Designing a nanobody against psf-1

The surface this nanobody covers on psf-1, a 4'-phosphopantetheinyl transferase from Lactiplantibacillus, spans leucine-bearing helices and a stretch of strand and loop where leucines mix with charged residues. Every structure and binding outcome here is computed, not measured.

Target sequence: MPITQVVFKRQWLQMPVDVSKKMRRVTQRTVSRQLIQQVLSVPLAYHRLGQPYFPSHPRLGVSVSHTHQLVMVAVGPGPLGIDVEQVRPYDVTAIRRAFTSAEWQLLQALSVQDRYRLGWQLWTAKEAVLKLVGCGLTHAPRRVEVLDLERGLACYQTQLYQLTPLELPATHEGFLARPLSVG

Starting nanobody, numbered sequentially rather than by an antibody scheme: QVQLQESGGGLVQPGGSLRLSCAASGFTLSSYNMSWVRQAPGEGREWVSGIYKRVDYPDYADSVKGRFTIARDNVKNTLYLLMDSLKSDDTAVYYCAKGLPFYRRGSERYYDSWGQGTQVTVSS

A model of the two together, with the target as the first chain:
Amino acid sequence: MPITQVVFKRQWLQMPVDVSKKMRRVTQRTVSRQLIQQVLSVPLAYHRLGQPYFPSHPRLGVSVSHTHQLVMVAVGPGPLGIDVEQVRPYDVTAIRRAFTSAEWQLLQALSVQDRYRLGWQLWTAKEAVLKLVGCGLTHAPRRVEVLDLERGLACYQTQLYQLTPLELPATHEGFLARPLSVG
Amino acid sequence: QVQLQESGGGLVQPGGSLRLSCAASGFTLSSYNMSWVRQAPGEGREWVSGIYKRVDYPDYADSVKGRFTIARDNVKNTLYLLMDSLKSDDTAVYYCAKGLPFYRRGSERYYDSWGQGTQVTVSS
């Protein structure tokens, strides 16, 4: 089956709440590999920072995201990135630098519930773009400018990216990022 | 202070053309999403066209696609709407609107500044 569109797989984990961080990471990695293999059962490799790829299919993109008990993967043509997060209260000083001053001012004008939801929408959109470009820890999410959440458009280093919301329960937010060709 | 001043409206026959201008002051036009929004008498506001900050990536409502062209002149800090093949349904007050960082369409709550509007009347 040729992969001409992005294929998503997800799984809710059944880990005890007191599982160790080490065991959680092992479980997440094992599950993500199994989900990727359900899409395409060929050898899988990992970059130094842990991003998976198919050596035999270098034009296919692979992206993994996990939060709490959810693991999600995406496989599709060209480079892509996904990010998913549980909507929850956040320490504003810990994530303040992820947003431009204009984004931050807008967030502060919202009700508390709307602020958390929009904040996680912006965060996951920005992280999806950064995962797509593969820049690791060298760039802050603030450098990704979300231009339009309704139509799904972001800009990073003069390049445009299409944002597509992931299909998730109301407790989560997440995006797929793909390059956008102008023209 | 942020100001938007529209001009170029007027009376035109069906099939005619107009160029609307929106002179911006107090901010750099290319740093914000910008839109044209129109309102016909007794109706709600209708998003017509927009252009994103930093990039010349225009977008249009289906009702005007192929007939209207949005353009930005960064030297003059002015937004344009070139309207061709005008129809009576295009009769409205046309507003220039400055968008919030990541919202663009549809609703007044996505814009933090509006011009006074310019009347376009297409009469048969």

The starting design is the current lead until a variant beats it. Its Tyr52, in CDR2, rests against the target's Leu147, Asp148 and Leu153 and hydrogen-bonds to Asp148. If we swap in Y52F, does the modelled binder hold on any differently?

Prediction: Yes, it loses much of its hold. No reliable bound arrangement emerges. Phenylalanine lacks only the hydroxyl, so that hydrogen bond probably matters.

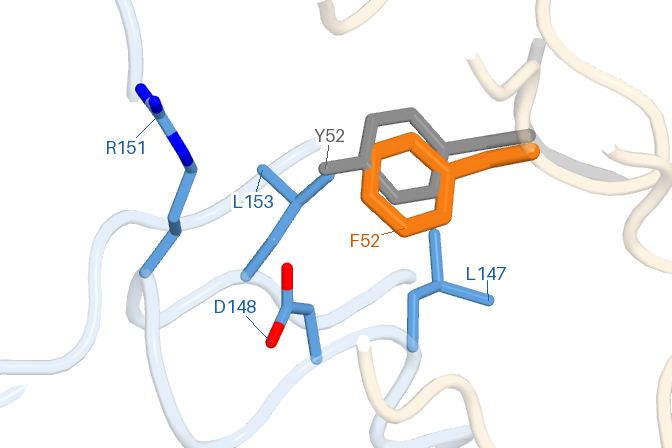
Y52F is shown with the old side chain in gray, the new in orange, and target residues Leu147, Asp148, Arg151 and Leu153 in blue. Only one of the repeated predictions is pictured each time, with dashes for its possible hydrogen bonds; the text counts only contacts that most of the models share.

In CDR3, the binder's Phe102 nestles among the target's Glu103, Leu106, Leu118, Leu122 and Leu149, while binder Arg105 lies near the similarly charged target Arg151. True or false: Y52H, F102Y and R105S together boost predicted affinity?

Prediction: False; affinity goes down. The binder's placement is uncertain, and no swap can be singled out.

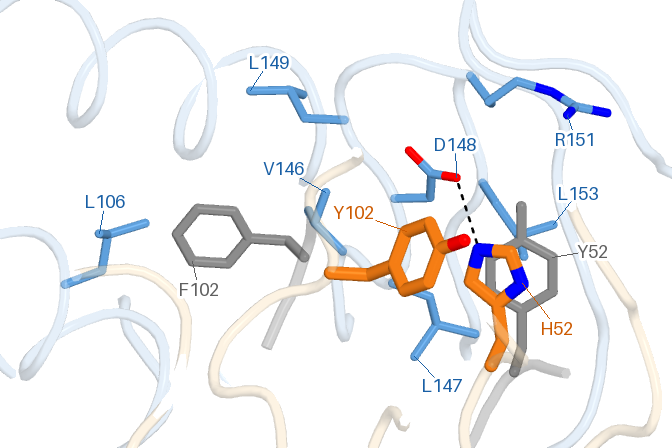
F102Y and Y52H appear with target residues including Leu106, Leu147, Asp148 and Leu149.

R105P alone removes the binder's positive charge beside target Arg151. Does computed binding get worse or better?

Prediction: Much worse, most likely. The complex is no longer well defined. Proline may distort the loop, outweighing any relief from repulsion.

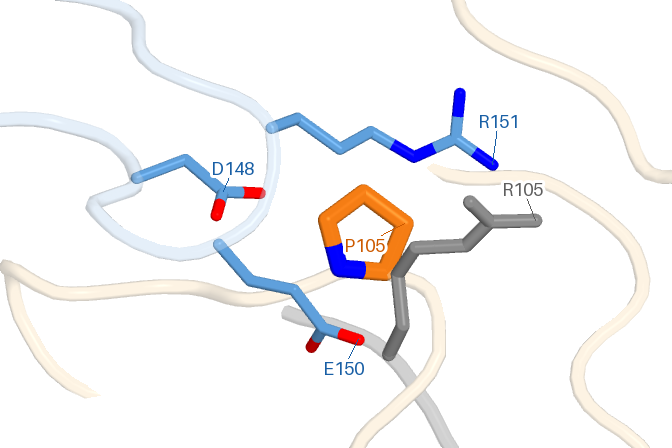
R105P is shown beside target Asp148, Glu150 and Arg151.

The binder's Tyr57 lies against target Leu153 and Leu180, and its Tyr103 grazes target Leu147 and Leu149. Is a variant combining Y52R, Y57F and Y103R expected to keep, gain or lose binding?

Prediction: It is likely to lose a great deal. There are no dependable contacts to read, though losing binder Tyr52 is a plausible cause, given Y52F.

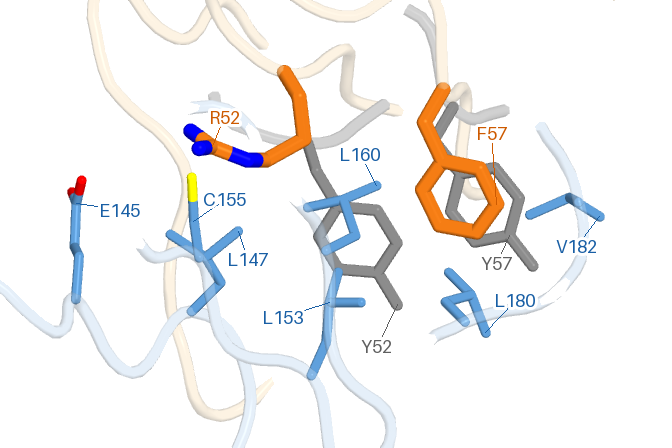
Y52R and Y57F appear with target residues including Glu145, Leu147, Leu153 and Leu180.

Neither Ser30 in the binder's CDR1 nor Tyr110 in its CDR3 touches the target steadily, and its Tyr103 does so only lightly. If S30N, Y103G and Y110F were the only differences from the current lead, would modelled binding remain the same?

Prediction: No, it would increase, and all three swaps are carried forward. Phe110 now meets target Leu106, Gly103 brushes target Leu147, Asp148 and Leu149, and Asn30 finds no lasting partner. A less polar ring may suit the leucine, and glycine may let the loop settle closer, but their effects cannot be separated.

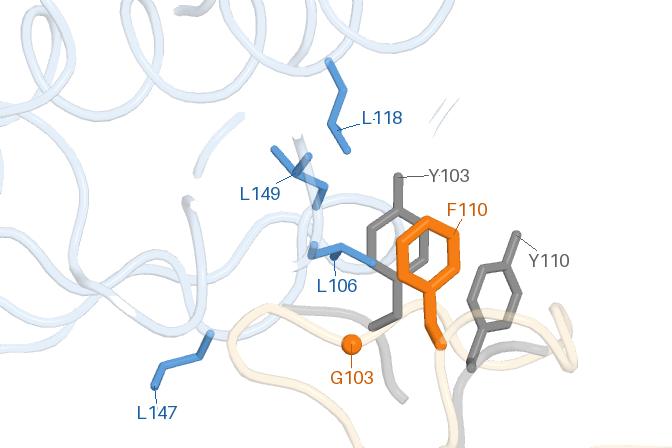
Y103G and Y110F are shown with target Leu106, Leu118, Leu147 and Leu149.

The binder's Gly106, in CDR3, just skims target Glu150. Can G106T out-bind the current lead in the model?

Prediction: No, it roughly ties and is not kept. Threonine adds two kinds of hydrogen bond to Glu150, one involving backbone. However, binder Pro101 leaves target Glu103, and binder Arg105 loses a salt bridge that the current lead makes with target Asp148, so gains and losses may cancel.

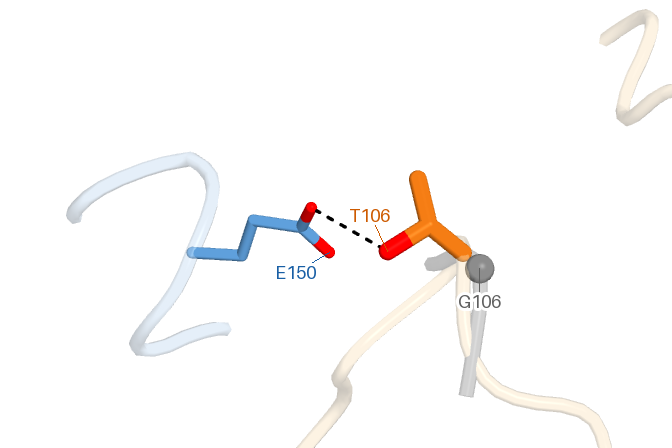
G106T is shown next to target Glu150.

The binder's Val55 touches target Leu160, its Phe102 sits among the helical leucines, and its Arg105 now engages target Asp148, Glu150 and Arg151. If we swap in V55P, F102G and R105L, does the predicted hold change?

Prediction: Yes, it weakens sharply. No trustworthy complex results. Removing the phenylalanine ring plausibly leaves a hydrophobic gap, although either other swap could contribute.

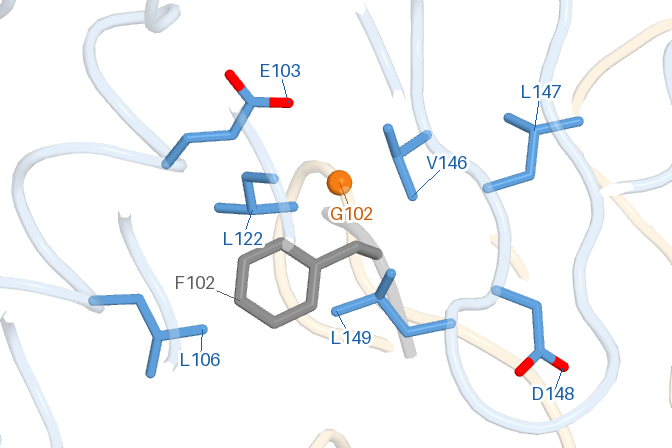
F102G is overlaid on the earlier design's pose, with target residues including Glu103, Leu106 and Leu122.

In the current lead, Tyr57 hydrogen-bonds to target Arg151 and contacts target Leu153, Leu160 and Leu180. Binder Arg105 pairs with target Asp148, while binder Ser107 has no regular partner. True or false: Y57I, R105P and S107D raise computed affinity?

Prediction: False; affinity falls steeply. The binder has no clear placement. Proline is a reasonable suspect, since it also does poorly alone.

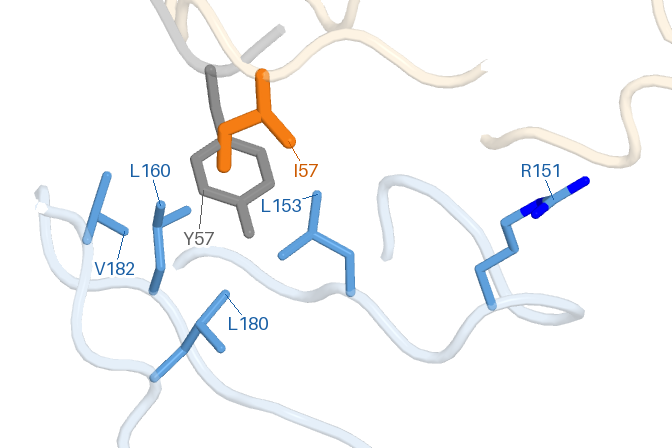
Y57I appears with target residues including Arg151, Leu153, Leu160 and Leu180.

Y57L and S107D change two of those same binder positions, leaving Arg105 in place. Does predicted binding get worse or better?

Prediction: Better, most likely, and this variant becomes the current lead. Leu57 fits against target Arg151 and Leu153, while Asp107 makes no consistent contact. Elsewhere, binder Arg109 gains a salt bridge to target Asp114, and binder Asp59 presses against target Arg151. The benefit may be indirect, and neither swap can claim it alone.

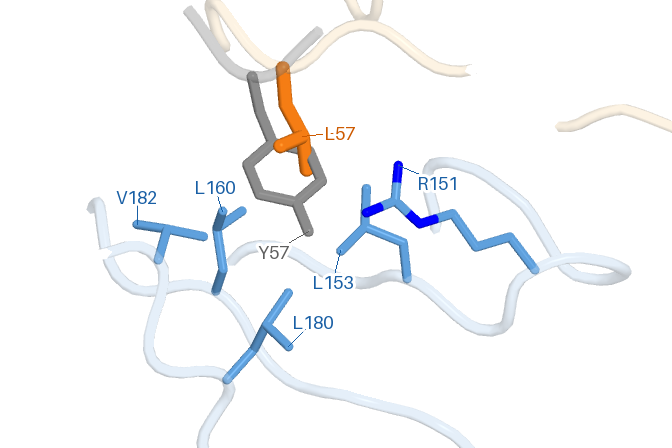
Y57L appears with target residues including Arg151, Leu153, Leu160 and Leu180.

The binder's Phe110 now lies across target Leu106 and Leu118. Should we expect F110M to keep, gain or lose binding?

Prediction: It is likely to lose binding. Methionine retains only Leu106, suggesting that a flexible chain covers this patch less well than a ring. Binder Arg105 also trades its backbone hydrogen bond to target Glu150 for a salt bridge.

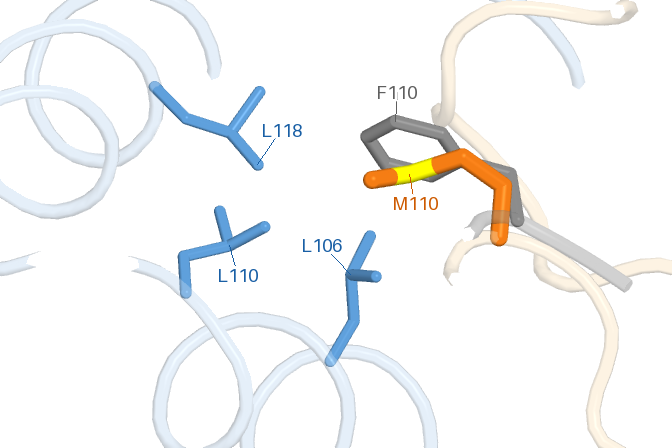
F110M is shown with target Leu106, Leu110 and Leu118.

The binder's Arg54 forms a salt bridge with target Glu145, and its Arg105 forms another with target Asp148 while also contacting Glu150. With only R54K and R105L changed, would computed binding stay the same?

Prediction: No, it would decrease greatly. The bound arrangement is unresolved. Lysine preserves charge whereas leucine removes it, which casts suspicion on R105L without isolating it.

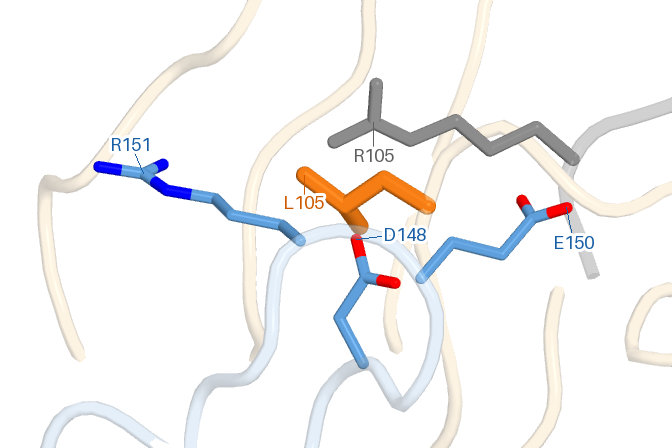
R105L is overlaid on the earlier design's pose beside target Asp148, Glu150 and Arg151.

The binder's Leu57 leans on target Arg151 and Leu153. Can L57F out-bind the current lead in the model?

Prediction: No, it about ties, so leucine stays. Phenylalanine touches target Leu153 and Leu180, apparently exchanging one useful contact for another.

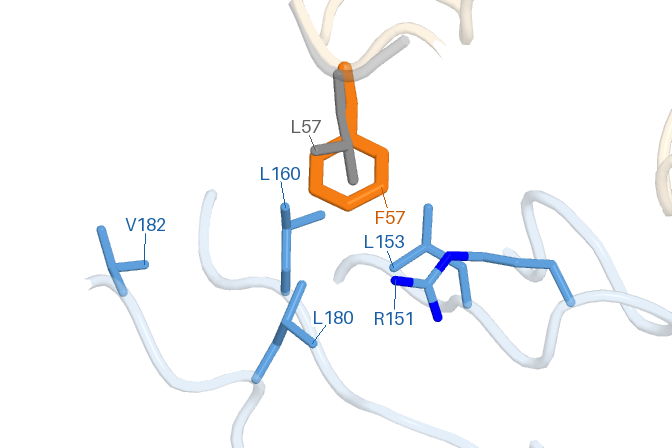
L57F appears with target residues including Arg151, Leu153 and Leu180.

The binder's Asp59, in CDR2, forms a salt bridge with target Arg151 but also sits near the negative target Asp148. If we swap in D59L, does the modelled binder hold on differently?

Prediction: Yes, far more weakly. No convincing complex remains, so the salt bridge seems worth more than the nearby repulsion costs.

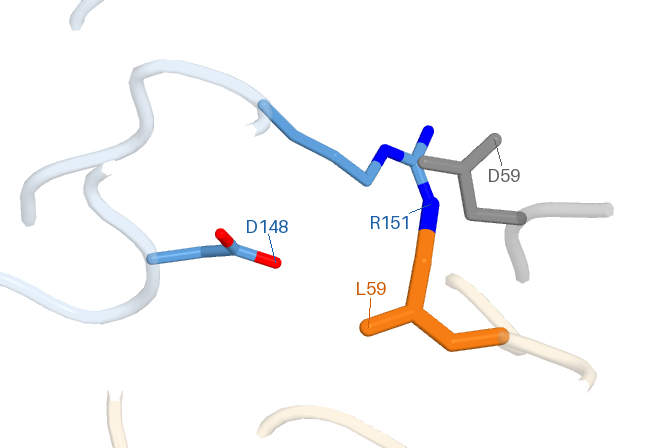
D59L is shown beside target Asp148 and Arg151.

In the current lead, which now carries Leu57 and Asp107, Gly106 has no stable target contact. True or false: G106T boosts predicted affinity here?

Prediction: True, affinity goes up, and the swap is kept. Thr106 again hydrogen-bonds to target Glu150 and now packs against it too. Binder Arg104 gains a hydrogen bond to target Gln121, although binder Arg105 again loses its bridge to target Asp148. The added contacts may tip the balance, showing how a swap's value can depend on the rest of the binder.

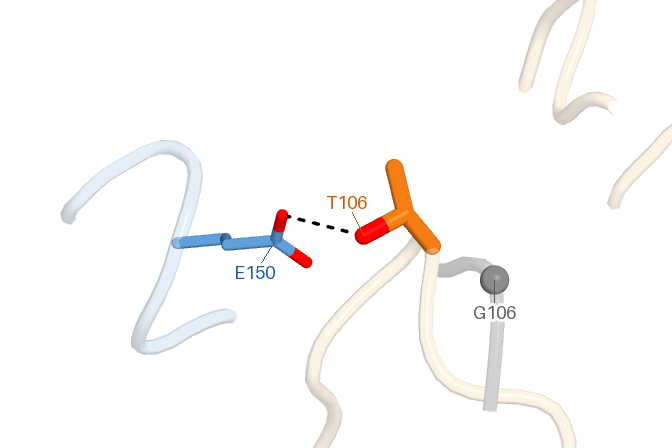
G106T is shown next to target Glu150.

The binder's Lys53 pairs with target Glu145 and lies along target Leu147, while its Leu57 touches target Leu153. Does computed binding get worse or better with K53W and L57S?

Prediction: Far worse, most likely. Trp53 only grazes the lysine's partners, and Ser57 has no firm contact. Binder Gly103 also loses a backbone hydrogen bond to target Leu149. New contacts from binder Arg54 and Pro101 apparently cannot make up for the lost charge pairing and packing.

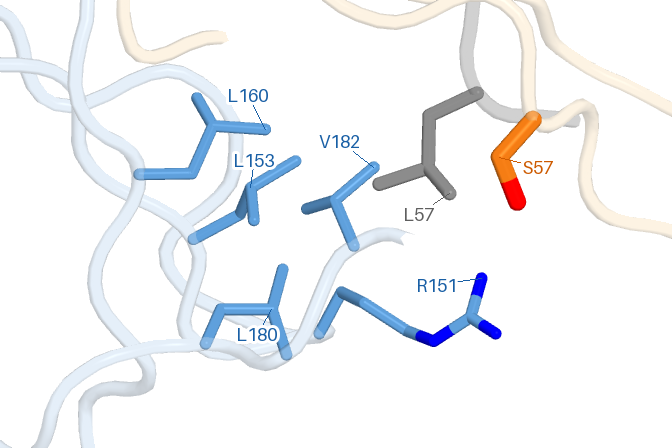
L57S appears with target residues including Arg151, Leu153 and Leu160.

F110N puts a small polar amide where the binder's ring meets target Leu106 and Leu118. Is this variant expected to keep, gain or lose binding?

Prediction: It is likely to lose heavily. Asn110 scarcely reaches Leu106, and binder Tyr52, Leu57 and Gly103 each lose a contact. Hydrophobic packing here may help seat the whole nanobody.

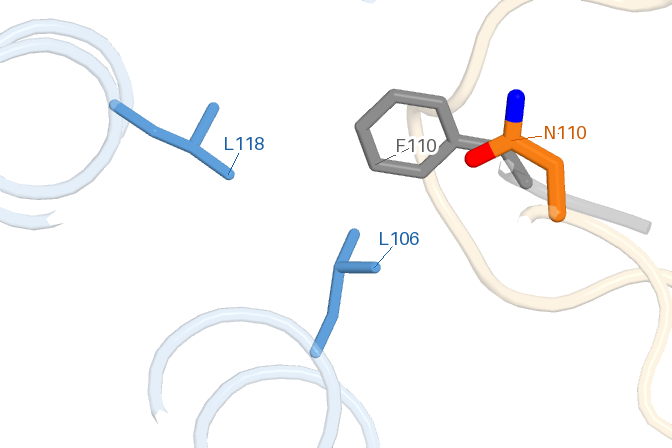
F110N is shown with target Leu106 and Leu118.

The binder's Leu57 and Phe110 both rest on target leucines, and its Asp107 brushes target Glu150. If L57E, D107E and F110Y were the only differences, would predicted binding remain the same?

Prediction: No, it would drop markedly. The binder cannot be placed reliably, so contacts offer no explanation, though adding a charge and a hydroxyl beside leucines is plausibly costly.

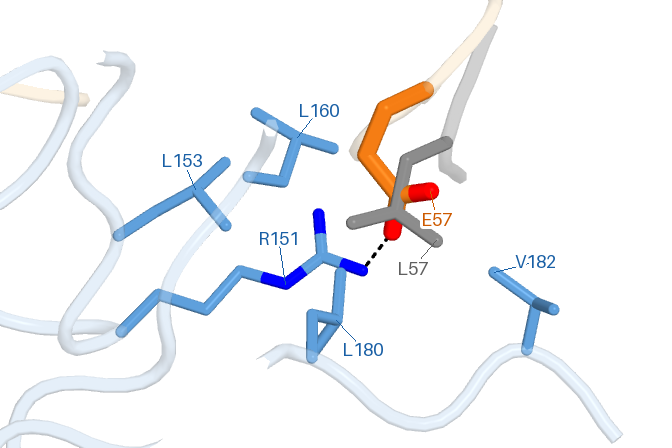
L57E appears with target residues including Arg151, Leu153 and Leu180.

The best design overall carries S30N, Y57L, Y103G, G106T, S107D and Y110F. It is predicted to bind far better than the start, with moderate confidence in its modelled interface.

Final sequence: QVQLQESGGGLVQPGGSLRLSCAASGFTLNSYNMSWVRQAPGEGREWVSGIYKRVDLPDYADSVKGRFTIARDNVKNTLYLLMDSLKSDDTAVYYCAKGLPFGRRTDERFYDSWGQGTQVTVSS

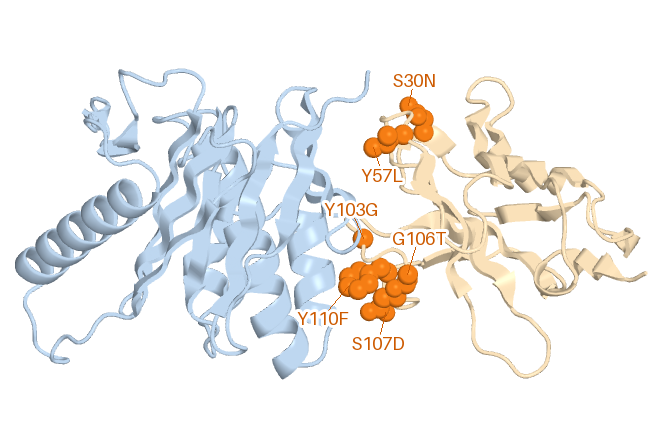
The whole final complex shows the target in pale blue and the binder in pale orange, with side chains that differ from the start as orange spheres.

For this target, the predictions favor a CDR2 that combines packing with matched polar groups. Binder Tyr52 offers its hydroxyl to target Asp148, positive residues at binder positions 53 and 54 face target Glu145, and binder Asp59 pairs with target Arg151. At binder position 57, leucine and phenylalanine serve about equally against target Leu153.

In CDR3, they favor phenylalanines at 102 and 110 against the target's helical leucines, with the more direct evidence at 110. Between them, binder Gly103, Arg105 and Thr106 hydrogen-bond along target Leu149 and Glu150, while binder Arg104 and Arg109 reach target Gln121 and Asp114, respectively.

The single swaps argue against removing the binder's hydroxyl at 52, its acid at 59 or its ring at 110, and against proline at 105. Polar residues at 57, other replacements at 105 and changes at 102 also look unfavorable, though they appear only alongside other swaps.